The binder covered a surface of mixed character, where helices bearing acidic and polar side chains met loops with several hydrophobic ones. That surface belonged to a DUF433 domain-containing protein from Terriglobia, and the binder was an antibody Fv with a heavy chain (HC) and a light chain (LC). All structures here were predicted, and each effect on binding was judged from a model's scoring of the interface, with nothing measured.

Target sequence: MSDSEEVARAITRDPETMHGVPVFSGTRVPVQTLFECIEGGDSLAEFLEGFPTVSSDLAIDALEEAKHLLLARTS

Starting Fv: VH: QVQLVQSGAEVKKPGASVKVSCKASGYTFTNYFISWVRQAPGQGIEWMGWINSKDGTTNYAQKVQGRVTMTTDRSTSTAYMDLRSLRSDDTAVYYCARERFYKYLGIYYPLGMDVWGQGTTVTVSS VL: DVVMTQSPLSLPVTLGQPASISCRSSQSLEDGLGQTNLNWFQQRPGQSPRRLIYKASYRASGVPDRFSGSGSGTDFTLKISRVEAEDVGFYYCMQDLQLPLTFGGGTKVEIK

Co-folded model of the target and the binder:
Amino acid sequence: MSDSEEVARAITRDPETMHGVPVFSGTRVPVQTLFECIEGGDSLAEFLEGFPTVSSDLAIDALEEAKHLLLARTS
Amino acid sequence: QVQLVQSGAEVKKPGASVKVSCKASGYTFTNYFISWVRQAPGQGIEWMGWINSKDGTTNYAQKVQGRVTMTTDRSTSTAYMDLRSLRSDDTAVYYCARERFYKYLGIYYPLGMDVWGQGTTVTVSS
Amino acid sequence: DVVMTQSPLSLPVTLGQPASISCRSSQSLEDGLGQTNLNWFQQRPGQSPRRLIYKASYRASGVPDRFSGSGSGTDFTLKISRVEAEDVGFYYCMQDLQLPLTFGGGTKVEIK
Repeated sequence: MSDSEEVARAITRDPETMHGVPVFSGTRVPVQTLFECIEGGDSLAEFLEGFPTVSSDLAIDALEEAKHLLLARTS
Repeated sequence: QVQLVQSGAEVKKPGASVKVSCKASGYTFTNYFISWVRQAPGQGIEWMGWINSKDGTTNYAQKVQGRVTMTTDRSTSTAYMDLRSLRSDDTAVYYCARERFYKYLGIYYPLGMDVWGQGTTVTVSS
Repeated sequence: DVVMTQSPLSLPVTLGQPASISCRSSQSLEDGLGQTNLNWFQQRPGQSPRRLIYKASYRASGVPDRFSGSGSGTDFTLKISRVEAEDVGFYYCMQDLQLPLTFGGGTKVEIK
């Protein structure tokens, strides 16, 4: 396994998966789908129901990563 | 609570038209399509088409193309299905059902028909 | 059009016993998101259809855990682990991969 640090990431970039956009690891669901659903008024639970291949842990990890990046840049 | 309530039973003669209503409540109407299906007595379920409640765009099953018009009224959260030139084989229970979808790169990913109306019996007889 | 074929057409079952319904599609129901676009509905006598299973194997909210779905590609199964009196009725599979949306012909489950 090259670079096992990538195992902890919730997000995979695969050029052939969904036209090379970032997806939730182990799925073909674009990470942006979570944010589009939330922005459109869905709860996290509603997103997870609609895209059941995405675990709650993966969705939470993506949210935590976005939070970390935002807080690092704004403070 | 999420609810779809349909108009009452109708008896029609061949050649007439019928307009069935489907009033939505308990959710954001414009976030869902409304599908219409029908079930003839003792038969399976046949999809007739759907309408995007946001912009009014439709897609109709080929069997009813040219005879059906689906519309919505956003101010009352109501979908309508108008079937014209009725024939005896249009006798059925008509259902509306809402469908959630995710659109990505021009492709719709429907999430199924999660809530259904109670049905509207339409009888076409001479 | 995607053709959906169910079997059996009629399924008499003894209360408390398992039931199994098969659905086969004329093409794969996998989409570009890796999801299987196969749904199961229950229609009790005199009622509208109720969603039981979506995406082949995920139970809809409020559906008892005695209902389970499985399968991928073109072959799908709905199982009821212990049939109860209220499970009488028709069961339909439906594909929502592409238009027109198409249903299986139905399976009548009855107690005897």

Residues are numbered sequentially along each chain, not by an antibody scheme, and those without an HC or LC label belong to the target. At each step a script made one or more swaps in the baseline, the best design so far. The first baseline was the starting Fv, which the model could not place reliably on the target.

## Step 1: LC 33

LC Leu33→Val, in CDR-L1, scored below the baseline and was dropped. Valine is shorter than leucine and branches closer to the backbone. Neither design had a dependable binding pose, so no contact could explain the difference.

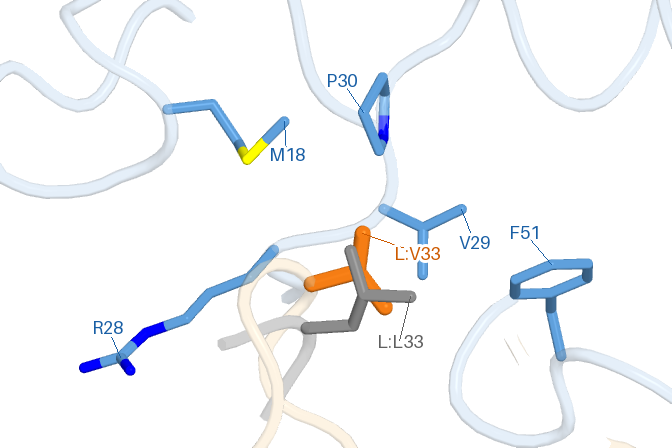
LC Leu33→Val near target Met18, Pro30 and Phe51, with the old side chain gray, the new one orange and the target's residues blue. The close-ups each come from a single predicted structure, whose polar contacts are dashed; the text goes by what most predictions agree on, which may be fewer bonds.

## Step 2: LC 33 and 58

LC Leu33→Met, together with LC Tyr58→Arg in CDR-L2, underperformed in silico. One swap made a hydrophobic side chain more flexible, and the other traded a ring for a positive charge. The pose remained uncertain, their effects could not be separated, and neither was kept.

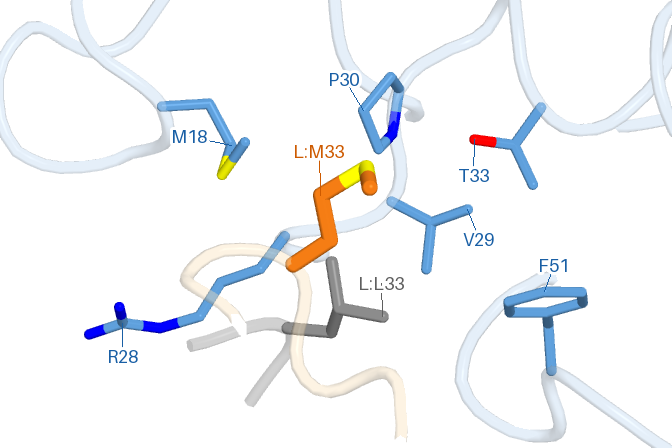
LC Leu33→Met near target Met18, Val29, Pro30 and Phe51.

## Step 3: LC 34

LC Gly34→Asp was inferior by the score and was discarded. Aspartate adds a negative charge and restricts a backbone that glycine leaves free. Either might have mattered in CDR-L1, but there was still no settled pose to check.

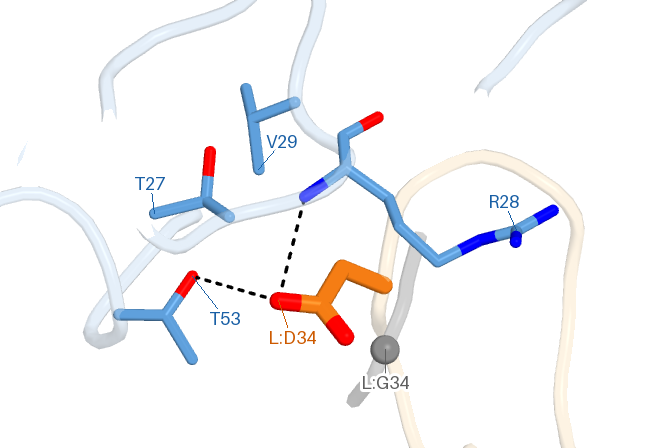
LC Gly34→Asp near target Thr27, Arg28 and Val29.

## Step 4: LC 34 and 54

With LC Gly34→Tyr and the framework swap LC Tyr54→Phe, the design scored below the baseline, which therefore stayed. The pair put a large ring into the loop and took a hydroxyl off the framework. With the placement unresolved, the cause was unknown.

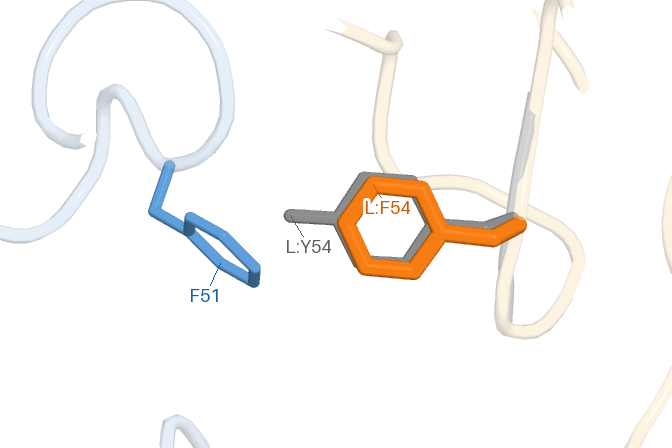
LC Tyr54→Phe near target Phe51, with the old binder laid onto the new pose.

## Step 5: LC 32 and 33

LC Gly32→Met and LC Leu33→Phe outperformed the starting Fv in silico, and both entered the baseline. A credible pose now appeared. LC Met32 lay against Met18 and made a backbone hydrogen bond with Arg28, while LC Phe33 nestled among Met18, Val29, Pro30 and Phe51.

These target loop residues offered a largely hydrophobic patch, which a flexible thioether and a flat ring were well suited to cover. That plausibly anchored CDR-L1, although neither swap was tested alone.

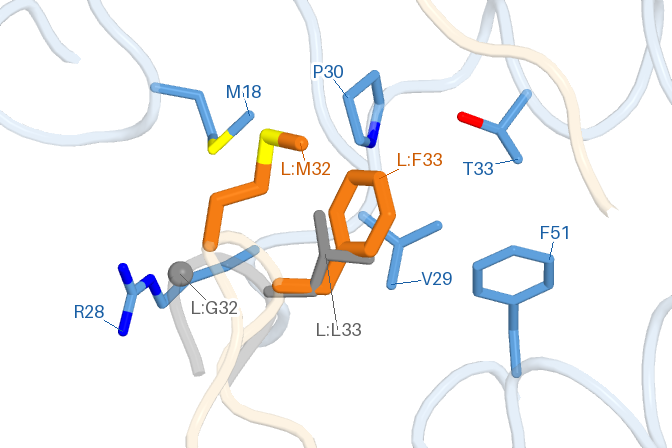
LC Gly32→Met and LC Leu33→Phe with target Met18, Arg28, Val29, Pro30 and Phe51.

## Step 6: HC 111 and LC 33

HC Leu111→Ile, in CDR-H3, combined with LC Phe33→Ser scored far below the baseline and was rejected. HC Leu111 had rested on Gly50 and Phe51, and LC Phe33 on the hydrophobic patch, but the variant had no reliable pose. A small, polar serine probably left that patch uncovered, though isoleucine's different branching may also have contributed.

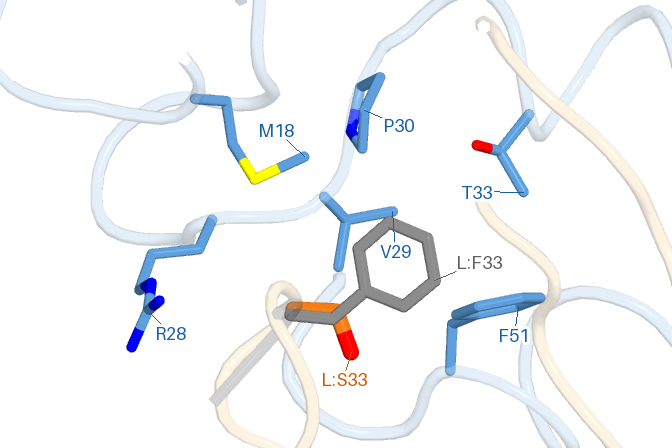
LC Phe33→Ser near target Met18, Val29, Pro30 and Phe51, with the variant laid onto the earlier design's pose.

## Step 7: LC 54

LC Tyr54→Arg was superior by the score and was carried forward. The tyrosine had leaned on Glu49 and hydrogen-bonded to its backbone. Arginine preserved both interactions and added a salt bridge to the same glutamate, the likeliest source of the gain. A framework position could thus contribute directly to the interface.

Elsewhere, HC Tyr102 gained packing against Thr33 and hydrogen bonds to Thr33 and Glu36. LC Met32 lost its bond to Arg28, and LC Phe33 its contact with Met18.

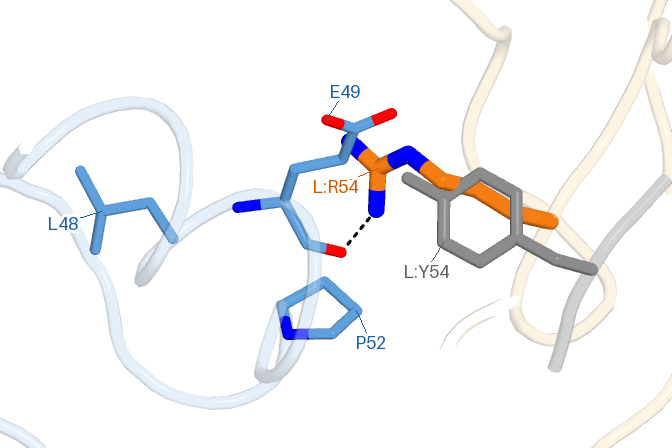
LC Tyr54→Arg with target Leu48, Glu49 and Pro52.

## Step 8: HC 100

The CDR-H3 swap HC Arg100→Asn underperformed in silico, so arginine stayed. It had formed a salt bridge with Asp42, lain along Glu46 and hydrogen-bonded to that residue's backbone. Asparagine only grazed the two, and HC Tyr102 also lost its hold on Thr33 and Glu36. A short, neutral amide apparently lacked the reach and charge for this acidic stretch.

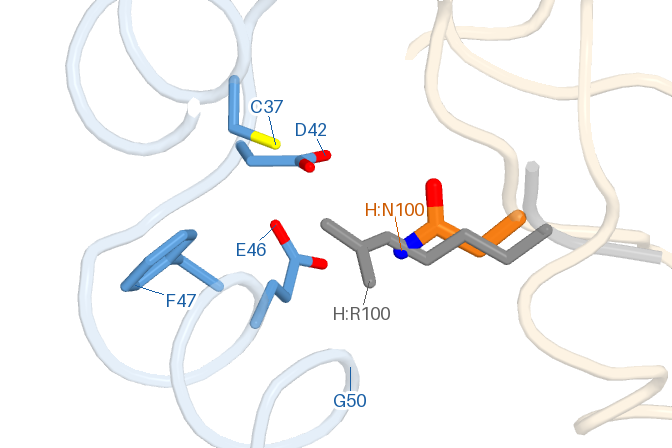
HC Arg100→Asn with target Asp42, Glu46 and Phe47.

## Step 9: HC 102, HC 111 and LC 54

HC Tyr102→His, HC Leu111→Tyr and LC Arg54→Ala were together markedly inferior by the score, and none was kept. The model could no longer place the binder with confidence. Alanine could not form the salt bridge to Glu49, histidine offered a smaller ring to Thr33, Cys37 and Phe51, and tyrosine brought extra bulk to Gly50. Any of these could have been responsible.

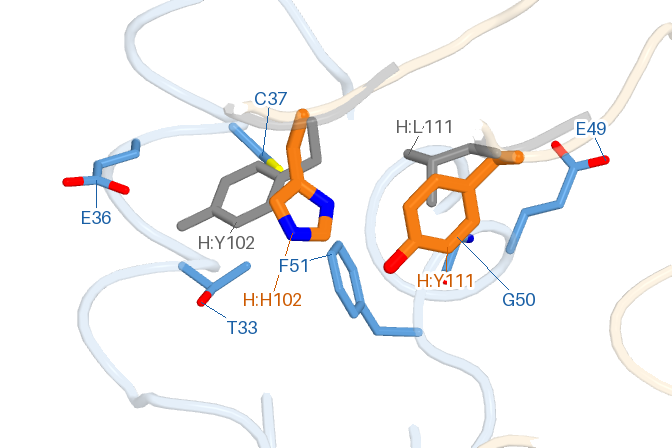
HC Tyr102→His and HC Leu111→Tyr near target Thr33, Glu36, Gly50 and Phe51, with the variant laid onto the earlier design's pose.

## Step 10: LC 30, 33 and 58

A variant carrying LC Glu30→Tyr, LC Phe33→Trp and LC Tyr58→Met scored far below the baseline and was set aside. Previously LC Glu30 had paired with Arg28, LC Phe33 had met Val29, Pro30 and Phe51, and LC Tyr58 had rested on Pro52. Afterwards the pose was uncertain. Tryptophan may have been too large for the patch, but the swaps could not be disentangled.

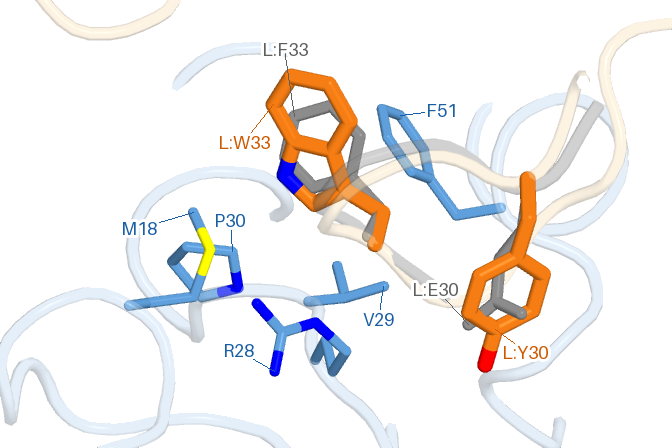
LC Phe33→Trp and LC Glu30→Tyr near target Arg28, Val29, Pro30 and Phe51.

## Step 11: LC 58

LC Tyr58→Ile underperformed the baseline in silico and was not retained. Both side chains touched Pro52, and LC Gln35 now reached it too, while HC Tyr102 lost its interactions with Thr33 and Glu36. Aromatic faces often sit well against proline rings, so isoleucine may have made a poorer version of the same contact.

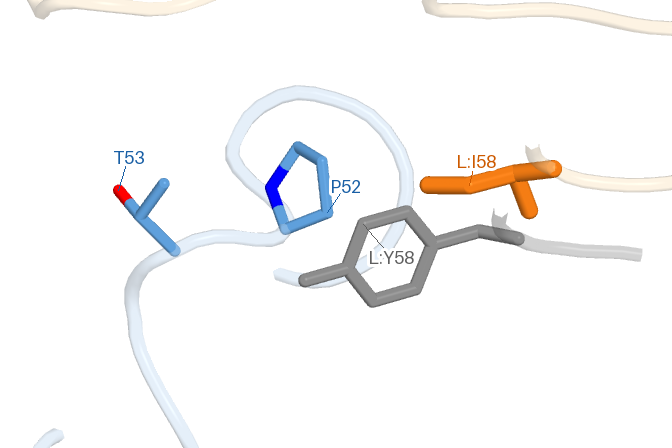
LC Tyr58→Ile with target Pro52 and Thr53.

## Step 12: HC 102 and LC 55

HC Tyr102→Phe, paired with LC Lys55→Leu in CDR-L2, scored above the baseline and replaced it. Without the hydroxyl, HC Phe102 made no hydrogen bonds to Thr33 or Glu36. It also left Cys37 but stayed against Thr33 and Phe51. LC Leu55 met Pro52 as the lysine had, now without a charge.

HC Tyr104 gained contact with Gln32, whereas HC Leu111 lost Phe51 and LC Phe33 lost Val29 and Phe51. The hydrogen bonds were evidently dispensable here. Nonpolar side chains may have suited these sites better, though this step could not divide the credit.

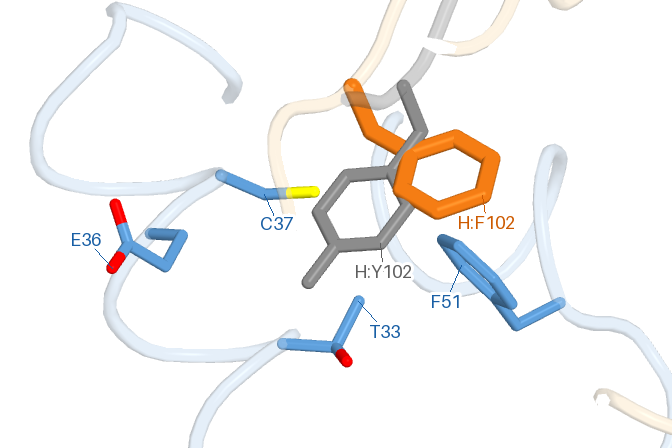
HC Tyr102→Phe with target Thr33, Glu36, Cys37 and Phe51.

## Step 13: LC 35, 55 and 58

LC Gln35→Ile, LC Leu55→Arg and LC Tyr58→Trp underperformed badly in silico, leaving the baseline unchanged. LC Gln35 had hydrogen-bonded to the Gly50 backbone and lain against Phe51, while the other two residues had contacted Pro52. No trustworthy pose survived. Isoleucine's side chain cannot hydrogen-bond, and added charge and bulk may have crowded the proline, but no single cause was isolated.

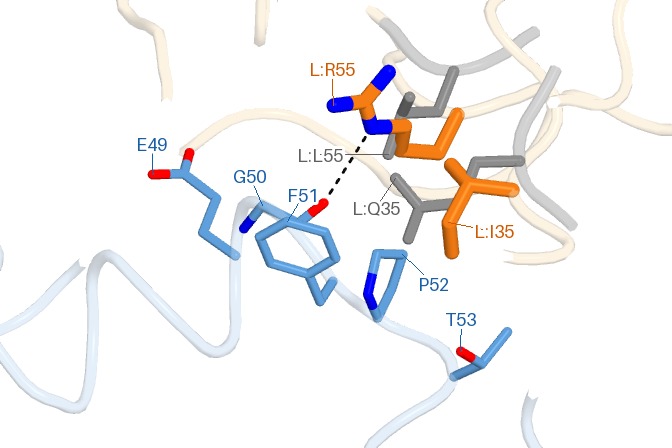
LC Gln35→Ile and LC Leu55→Arg near target Gly50, Phe51 and Pro52.

## Step 14: HC 103, HC 111 and LC 34

The combination of HC Lys103→Ile, HC Leu111→Phe and LC Gly34→Ala was far inferior by the score and was dropped. HC Ile103 merely brushed Glu36, as the lysine had, and HC Phe111 still lay on Gly50. LC Ala34 settled against Arg28 and LC Phe33 regained Phe51, while LC Glu30 lost its salt bridge to Arg28. These modest shifts did not readily explain so large a fall.

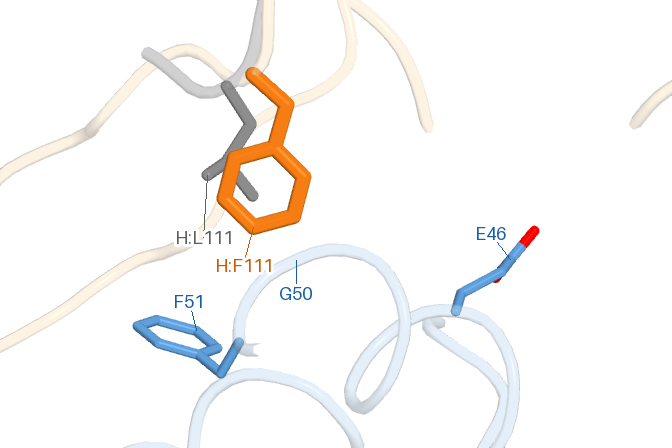
HC Leu111→Phe with target Glu46, Gly50 and Phe51.

## Step 15: HC 104, LC 33 and LC 54

With HC Tyr104→Phe, LC Phe33→Tyr and LC Arg54→Leu, the design scored far below the baseline and went no further. HC Tyr104 had covered Met18, Pro30 and Gln32, and LC Phe33 had also touched Pro30, but the variant's placement was unreliable. Leucine could not pair with the charge of Glu49, a plausible cost given step 7. Removing one ring hydroxyl and adding another may also have mattered.

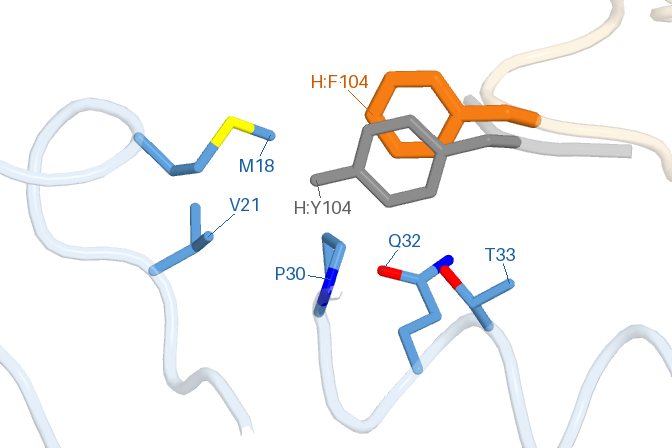
HC Tyr104→Phe near target Met18, Pro30 and Gln32, with the variant laid onto the earlier design's pose.

## Step 16: LC 30, 57 and 97

LC Glu30→Ala, LC Ser57→Pro and the CDR-L3 swap LC Leu97→Gly outperformed the baseline in silico, and all were adopted. Alanine gave up the salt bridge to Arg28 and made no lasting contact, and the other two positions had none before or after. Direct contacts therefore did not explain the gain, which might have come from altered loop shape or the removal of a negative charge. Losing that same salt bridge was thus unlikely to account for step 14 by itself.

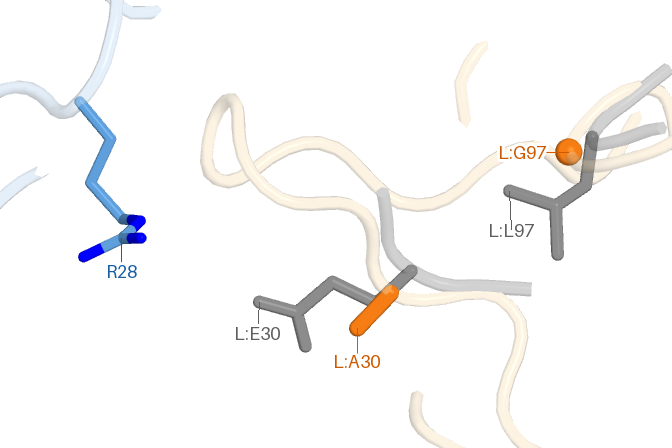
LC Glu30→Ala and LC Leu97→Gly, shown with target Arg28.

## Step 17: HC 102

HC Phe102→Tyr scored below the baseline, so phenylalanine remained. The restored tyrosine touched Phe51 but lost Thr33 and did not recover its earlier hydrogen bonds. HC Tyr104 lost Gln32, although LC Phe33 gained Phe51. This lone swap showed that phenylalanine was preferred in this background, perhaps because a hydroxyl without a partner disturbed the ring's seating.

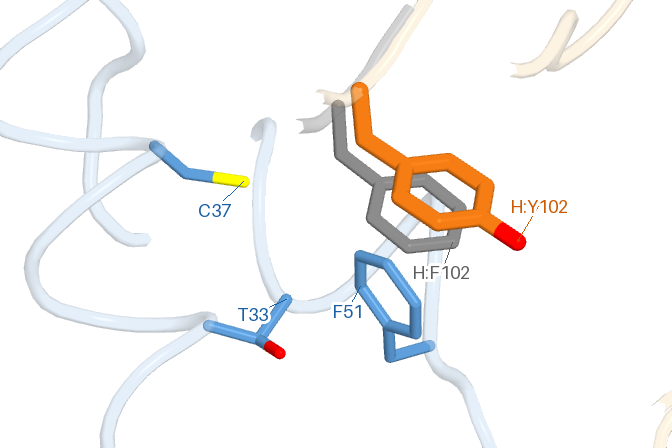
HC Phe102→Tyr with target Thr33, Cys37 and Phe51.

## The resulting design

The best design was the baseline from step 16. It carried HC Phe102 together with LC Ala30, Met32, Phe33, Arg54, Leu55, Pro57 and Gly97, all on the light chain. It scored far above the starting Fv, and its predicted interface was moderately confident.

Final Fv: VH: QVQLVQSGAEVKKPGASVKVSCKASGYTFTNYFISWVRQAPGQGIEWMGWINSKDGTTNYAQKVQGRVTMTTDRSTSTAYMDLRSLRSDDTAVYYCARERFFKYLGIYYPLGMDVWGQGTTVTVSS VL: DVVMTQSPLSLPVTLGQPASISCRSSQSLADMFGQTNLNWFQQRPGQSPRRLIRLAPYRASGVPDRFSGSGSGTDFTLKISRVEAEDVGFYYCMQDGQLPLTFGGGTKVEIK

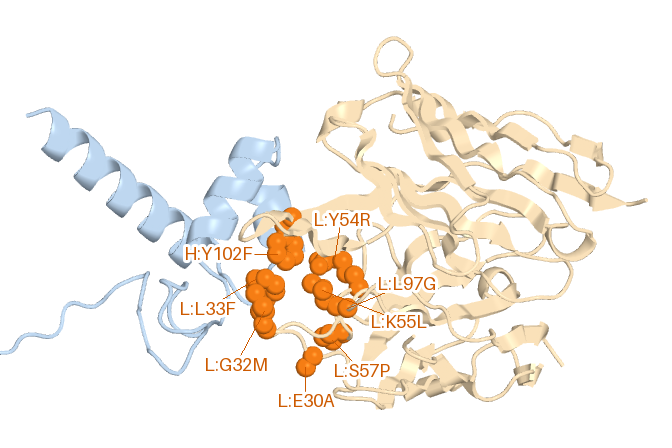
The whole final complex, with the target pale blue, the binder pale orange and the side chains that differ from the start as orange spheres.

## What the predictions favored

On the acidic side of the site, the predictions favored long, positive side chains. HC Arg100 formed salt bridges with Asp42 and Glu49 and bonded to the Glu46 backbone, while LC Arg54 engaged both the charge and the backbone of Glu49. Single swaps supported both arginines.

Around Met18 and Pro30, they favored hydrophobic cover from LC Met32, LC Phe33 and HC Tyr104, with LC Met32 again making its backbone bond to Arg28. Thr33 and Phe51 were best served by the plain ring of HC Phe102. The stretch from Gly50 to Pro52 took HC Leu111, LC Leu55 and the aromatic LC Tyr58, with the amide of LC Gln35 bonding to the Gly50 backbone.

The clearest things to avoid were a short, neutral residue at HC 100, isoleucine at LC 58 and, in the final background, tyrosine at HC 102. Replacing HC Leu111, LC Phe33 or LC Arg54 always accompanied a large fall, though only in combination with other swaps. The salt bridge to Arg28 and the hydrogen bonds to Thr33 and Glu36 could be given up, so polar contacts were not all of equal value to predicted binding.